# Fitting a nanobody to a LamG domain

How can a binder bury a greasy surface without stranding the charges around it? This site on a LamG domain-containing protein poses that problem: its strands expose aromatic and aliphatic side chains, with acidic and basic groups close by.

Target sequence: MEFWVKKDKIQWNDGLIEVLVNLTSKNKNGSIFIVKDSDNKLKFFHVLLGKGRTNVELDVSDLSSSETHHIAATWSVSKKETALYIDGGKKIAKSKIKY

Starting nanobody: QVQLQESGGGLVQAGGSLRLSCAASAATFILYDFGWYRQAPGKERAAAAAADADGGTSAADSVKGRFTISRDNAKNTVYLQMNSLKPEDTAVYYCAAPGISRSSRKYWGQGTQVTVSS

Numbering is sequential along each chain, not by an antibody scheme. All structures are computed, and each effect comes from comparing predicted interfaces rather than from measurement.

Initially, the binder's CDR1 loop covers target Phe33 and Phe45, while CDR3 reaches target Asp37, Asp39 and Lys43. Each variant is compared with the parent, the best design so far. Substitutions always refer to the binder.

## 1. Arg102Gly

With Arg102Gly, predicted binding holds steady. Neither residue at this CDR3 position makes lasting contact with the target, so there is apparently little to lose. The parent keeps arginine.

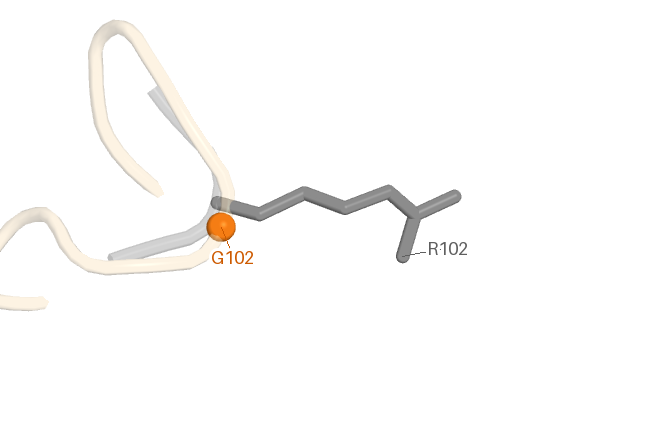
Arg102Gly, with no target residue close enough to draw; close-ups show old side chains in gray, new ones in orange and target residues in blue. In every panel, a dashed line is a polar contact in that particular model; a bond that most other predictions lack is treated as absent in the text.

## 2. Leu31Met + Tyr32Asn + Ser103Gly + Arg105Glu

Here Leu31Met + Tyr32Asn + Ser103Gly + Arg105Glu is examined, and predicted binding is greatly diminished. In the parent, Leu31 rests against target Phe33 and Phe45, and Ser103 hydrogen-bonds to target Asp39. The variant cannot be placed reliably, and no single substitution can be blamed.

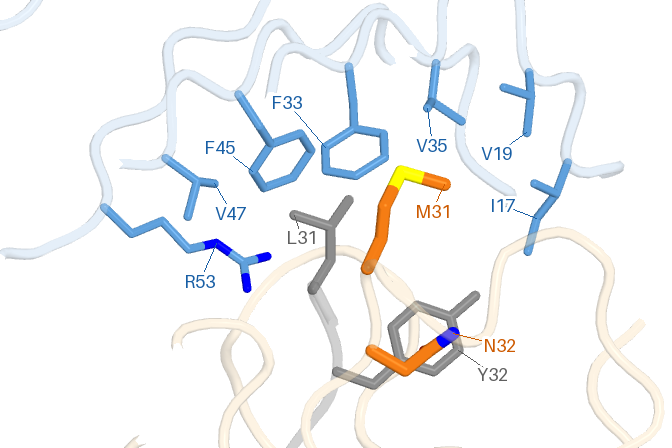
Leu31Met and Tyr32Asn near target Ile17, Phe33 and Phe45.

## 3. Ile30Asp + Ala53Thr + Asp54His + Arg105Thr

Ile30Asp + Ala53Thr + Asp54His + Arg105Thr strongly disfavors modelled binding. The parent's Ile30 touches target Phe33, while its CDR2 residues 53 and 54 only graze the target. Carboxylate beside an aromatic face may be costly, but four changes and an uncertain pose leave the cause open.

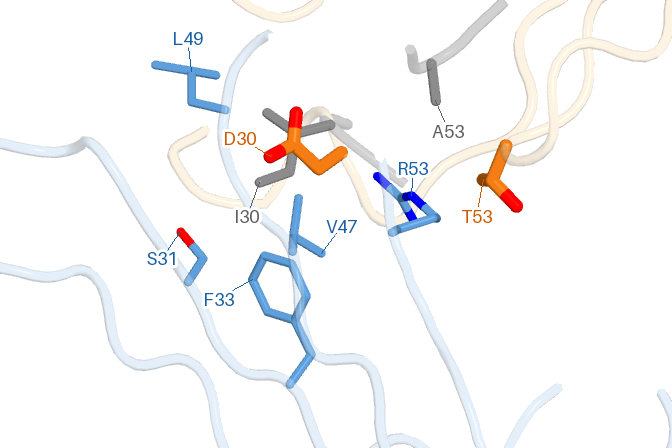
Ile30Asp and Ala53Thr near target Ser31, Phe33 and Arg53.

## 4. Thr28Ile + Leu31Pro + Ile100Asn + Ser103Ile

As a result of Thr28Ile + Leu31Pro + Ile100Asn + Ser103Ile, much predicted affinity is lost. Binder Leu31 and Ile100, which both cover target Phe45, are replaced, and the hydroxyl serving target Asp39 disappears. Any of these could matter; no dependable pose emerges.

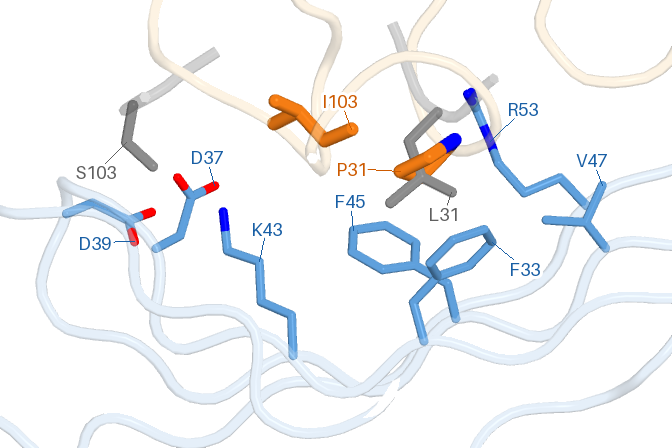
Leu31Pro and Ser103Ile near target Phe33, Asp39 and Phe45.

## 5. Tyr107Met

The predicted effect of Tyr107Met is neutral. This CDR3 tyrosine leans on target Ile17, which methionine only brushes, while binder Arg105 gains packing with target Ser38. The ring seems dispensable here, but the parent stands.

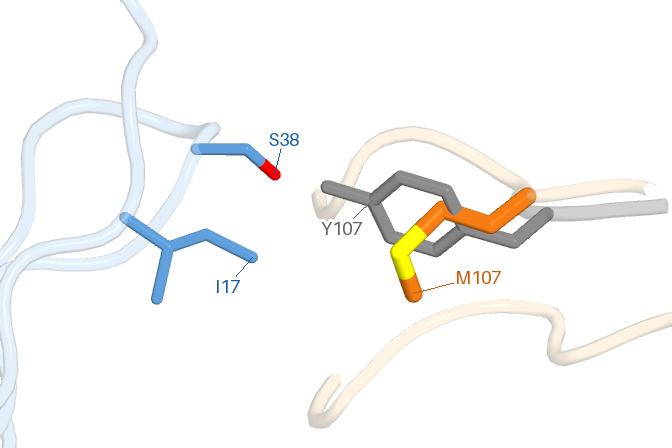
Tyr107Met near target Ile17 and Ser38.

## 6. Thr28Ser + Leu31Asp + Ile100Phe + Arg105Ser

With Thr28Ser + Leu31Asp + Ile100Phe + Arg105Ser installed, the nanobody is expected to be a far inferior binder. Three of the replaced residues contact target Phe33 or Phe45. Added charge and altered shape may both disturb that patch, though the unreliable pose cannot confirm this.

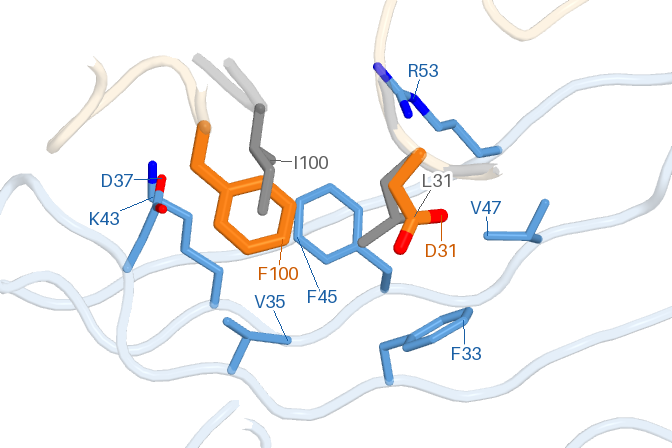
Leu31Asp and Ile100Phe laid onto the parent's pose, near target Phe33, Asp37 and Phe45.

## 7. Ile100Leu

With Ile100Leu, predicted binding improves. Both isomers lie against target Asp37 and Phe45, and binder Ser101 gains a hydrogen bond to target Glu57. Moving the branch one carbon away from the backbone may let CDR3 settle more comfortably. This variant becomes the parent.

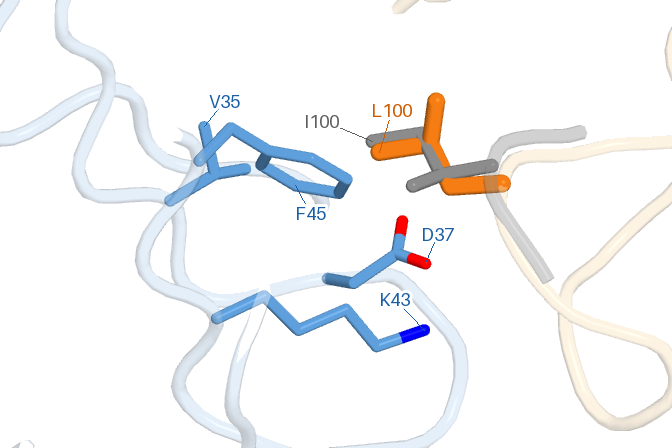
Ile100Leu near target Val35, Asp37 and Phe45.

## 8. Ser101Lys

Ser101Lys is examined next, and modelled binding is diminished. Serine hydrogen-bonds to target Lys43 and Glu57. Lysine gives up both bonds, reaching target Asn55 and lying alongside Lys43. A hydroxyl, able to donate and accept, probably suits these mixed charges better.

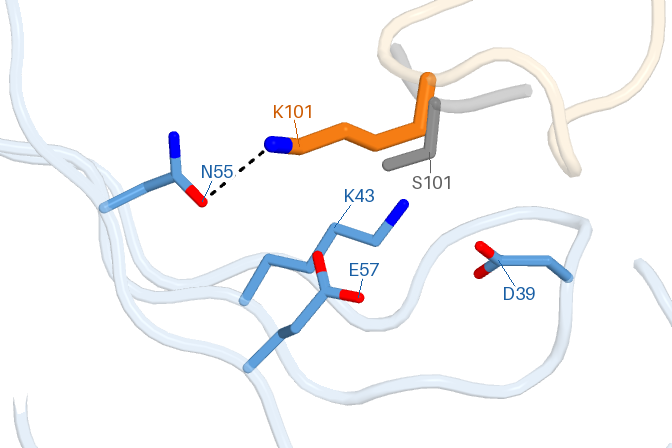
Ser101Lys near target Lys43, Asn55 and Glu57.

## 9. Leu31Glu

Leu31Glu, within CDR1, strongly disfavors predicted binding. Leucine covers target Phe33 and Phe45 while its backbone bonds to target Arg53; with glutamate, no trustworthy pose remains. This lone substitution suggests that the aromatic patch cannot repay the cost of stripping water from a carboxylate.

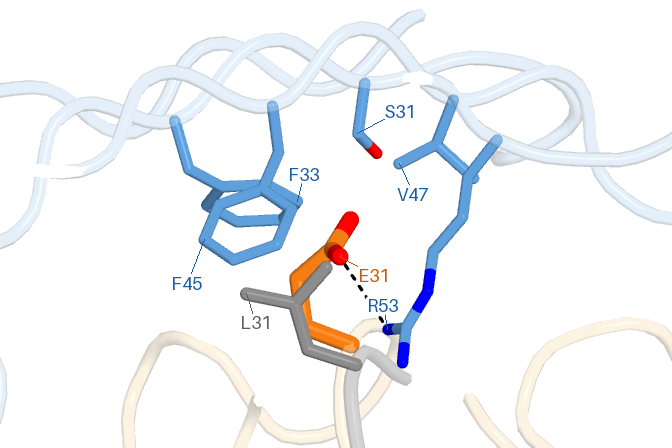
Leu31Glu near target Phe33, Phe45 and Arg53.

## 10. Thr28Ser + Leu31Val + Ala53Leu + Ser104Arg

As a result of Thr28Ser + Leu31Val + Ala53Leu + Ser104Arg, computed affinity falls sharply. Valine shortens the side chain facing the target's phenylalanines, and arginine replaces a serine bonded to target Asp37 and Lys43. The pose is uncertain, and the effects cannot be separated.

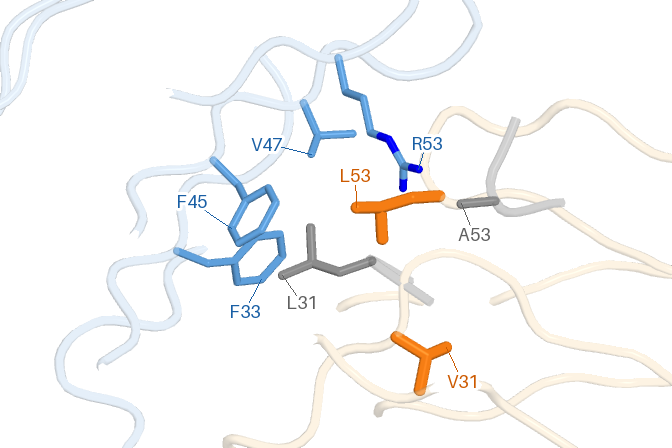
Leu31Val and Ala53Leu near target Phe33, Phe45, Val47 and Arg53.

## 11. Ser101Asp

The predicted effect of Ser101Asp is detrimental. Aspartate loses serine's hydrogen bonds and sits near the like charge of target Asp39. Despite new backbone bonds elsewhere, binder Ser103 and Ser104 release target Asp39 and Asp37, respectively. Either charge at position 101 appears to upset this polar network.

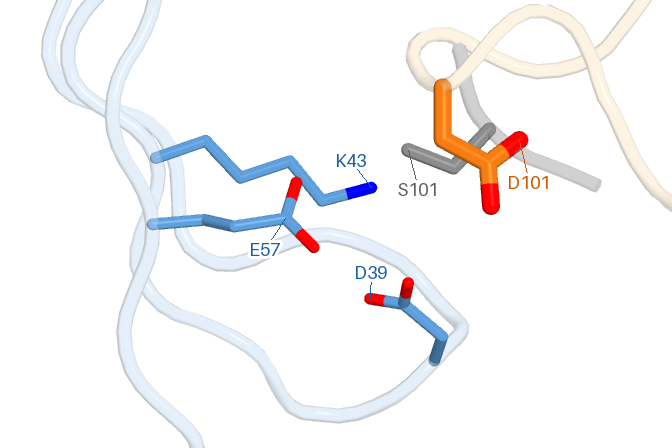
Ser101Asp near target Asp39, Lys43 and Glu57.

## 12. Ile30Arg

With Ile30Arg installed, the nanobody is predicted to be a far superior binder. Arginine trades isoleucine's contact with target Phe33 for a hydrogen bond to target Ser31. Binder Asp33 also gains a salt bridge with target Arg53, and the backbones of binder Ala27 and Asp54 bond to target Asn22 and Gly50, respectively. The long, polar-tipped side chain may reseat the whole interface. This is the new parent.

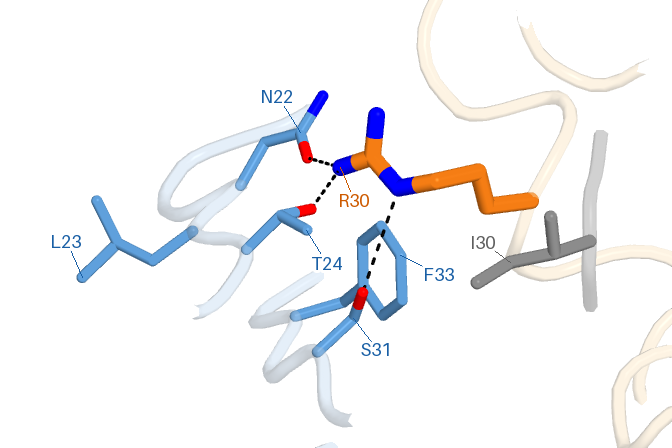
Ile30Arg near target Thr24, Ser31 and Phe33.

## 13. Tyr32Phe + Phe34Tyr + Ala53Val + Gly56Ser

With Tyr32Phe + Phe34Tyr + Ala53Val + Gly56Ser, modelled binding improves. Binder Phe32 settles against target Ile17, and binder Val53 against target Val47, Gly52 and Arg53, where their predecessors made only glancing contact. Binder positions 34 and 56 stay clear of the target, and Thr28 loses its packing. Better nonpolar contact is a plausible cause, though no substitution is isolated. All four carry forward.

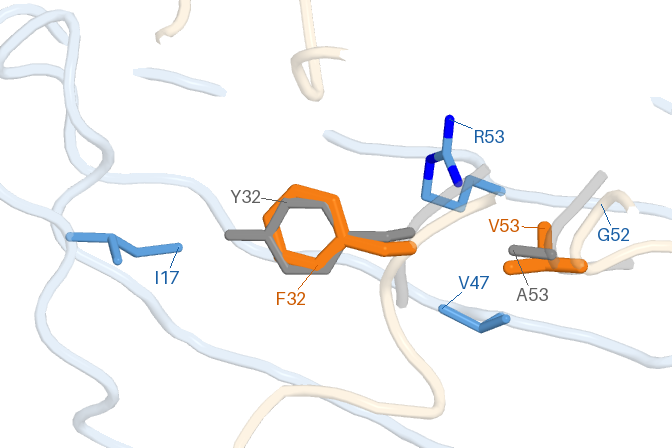
Ala53Val and Tyr32Phe near target Ile17, Val47, Gly52 and Arg53.

## 14. Leu100Met

Here Leu100Met is examined, and predicted binding is severely diminished. Methionine keeps target Asp37 and Phe45 but exchanges target Arg53 for Val35, and binder Ala27 loses its backbone bond. Since leucine also outperforms isoleucine, shape seems to matter beyond hydrophobicity.

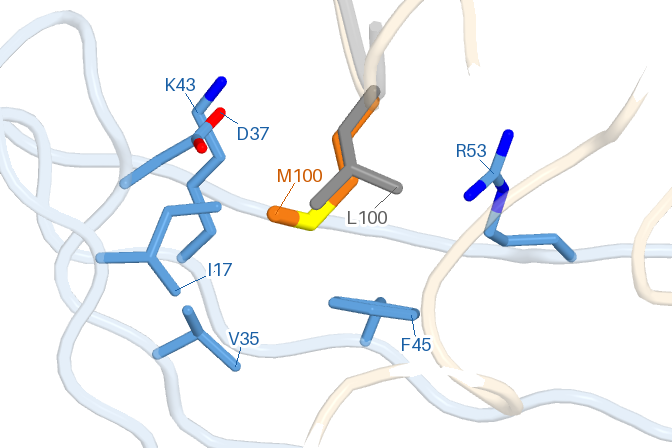
Leu100Met near target Val35, Asp37, Phe45 and Arg53.

## 15. Val53Asp

Val53Asp, within CDR2, strongly disfavors computed binding. Aspartate abandons target Val47 and Gly52 and scarcely reaches target Arg53, forming no salt bridge. Binder Asp54 also loses its backbone bond to target Gly50. This spot apparently needs nonpolar contact despite the nearby positive charge.

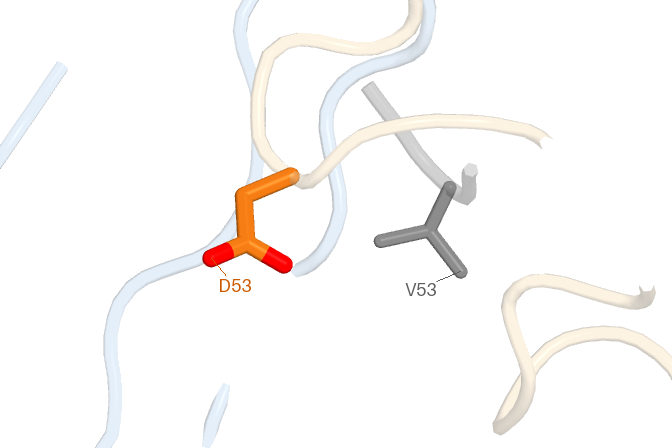
Val53Asp, with the parent laid onto the new pose and no target residue close enough to draw.

## 16. Leu100His

As a result of Leu100His, predicted affinity drops steeply. Histidine hydrogen-bonds to target Asp37 and still meets Phe45, but leucine's contact with target Arg53 goes, as does the bond from binder Ser101 to target Asp39. A flat, polar ring probably fits this space poorly.

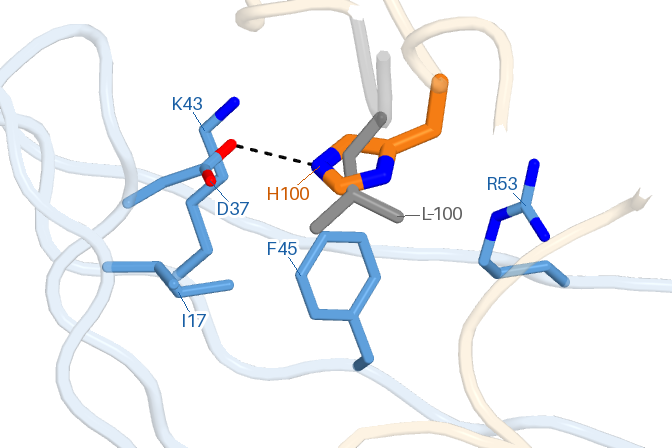
Leu100His near target Asp37, Phe45 and Arg53.

## 17. Leu31Phe

The modelled effect of Leu31Phe is highly detrimental. Phenylalanine keeps leucine's contacts and adds target Val19 and Val35. However, binder Ala27, Arg30 and Val53 lose contacts with target Asn22, Thr24 and Gly52, respectively. The larger ring may gain local packing by displacing the surrounding loops.

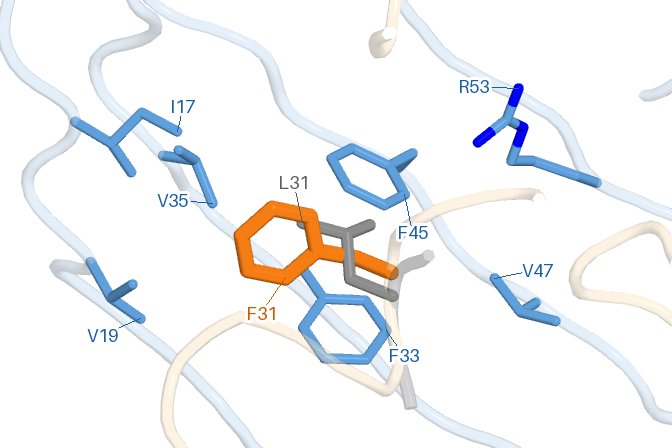
Leu31Phe near target Val19, Phe33, Val35 and Phe45.

## 18. Tyr107Arg

With Tyr107Arg installed, the nanobody is expected to be a much poorer binder. Tyrosine now only skims target Ile17 and Ser38. Arginine bonds to that serine, but binder Phe32 leaves target Ile17, and binder Arg105 loses its bond to the target's Gly15 backbone. Since methionine is tolerated in an earlier parent, the added charge may be the trouble.

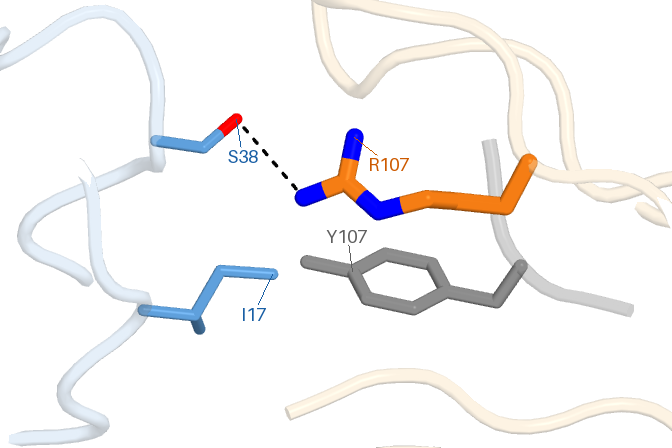
Tyr107Arg near target Ile17 and Ser38.

## What the target wants

The best design is variant 13, carrying Ile30Arg + Tyr32Phe + Phe34Tyr + Ala53Val + Gly56Ser + Ile100Leu. It has a confidently modelled interface and is predicted to bind far better than the starting nanobody.

Final sequence: QVQLQESGGGLVQAGGSLRLSCAASAATFRLFDYGWYRQAPGKERAAAAAADVDGSTSAADSVKGRFTISRDNAKNTVYLQMNSLKPEDTAVYYCAAPGLSRSSRKYWGQGTQVTVSS

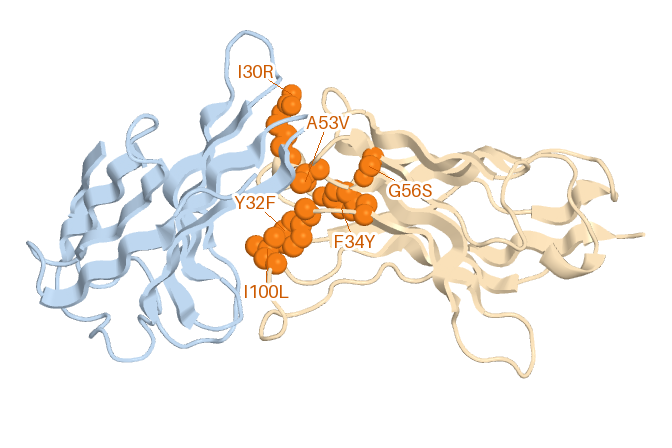
The final complex, with the target pale blue, the binder pale orange and side chains that differ from the start as orange spheres.

The predictions favor leucine at binder positions 31 and 100, covering the target's Phe33 and Phe45 patch. Around this core, they favor arginine at 30, reaching target Thr24, and nonpolar residues at 32 and 53, against target Ile17 and Val47, although that pair is introduced only within a group. Binder Asp33 pairs with target Arg53, while small hydroxyls at 101, 103 and 104 serve target Asp37, Asp39 and Lys43.

The predictions disfavor carboxylates at binder positions 31 and 53, either charge at 101, arginine at 107, and reshaping either core leucine. Above all, they argue against gaining one local contact at the expense of those the neighboring loops already make.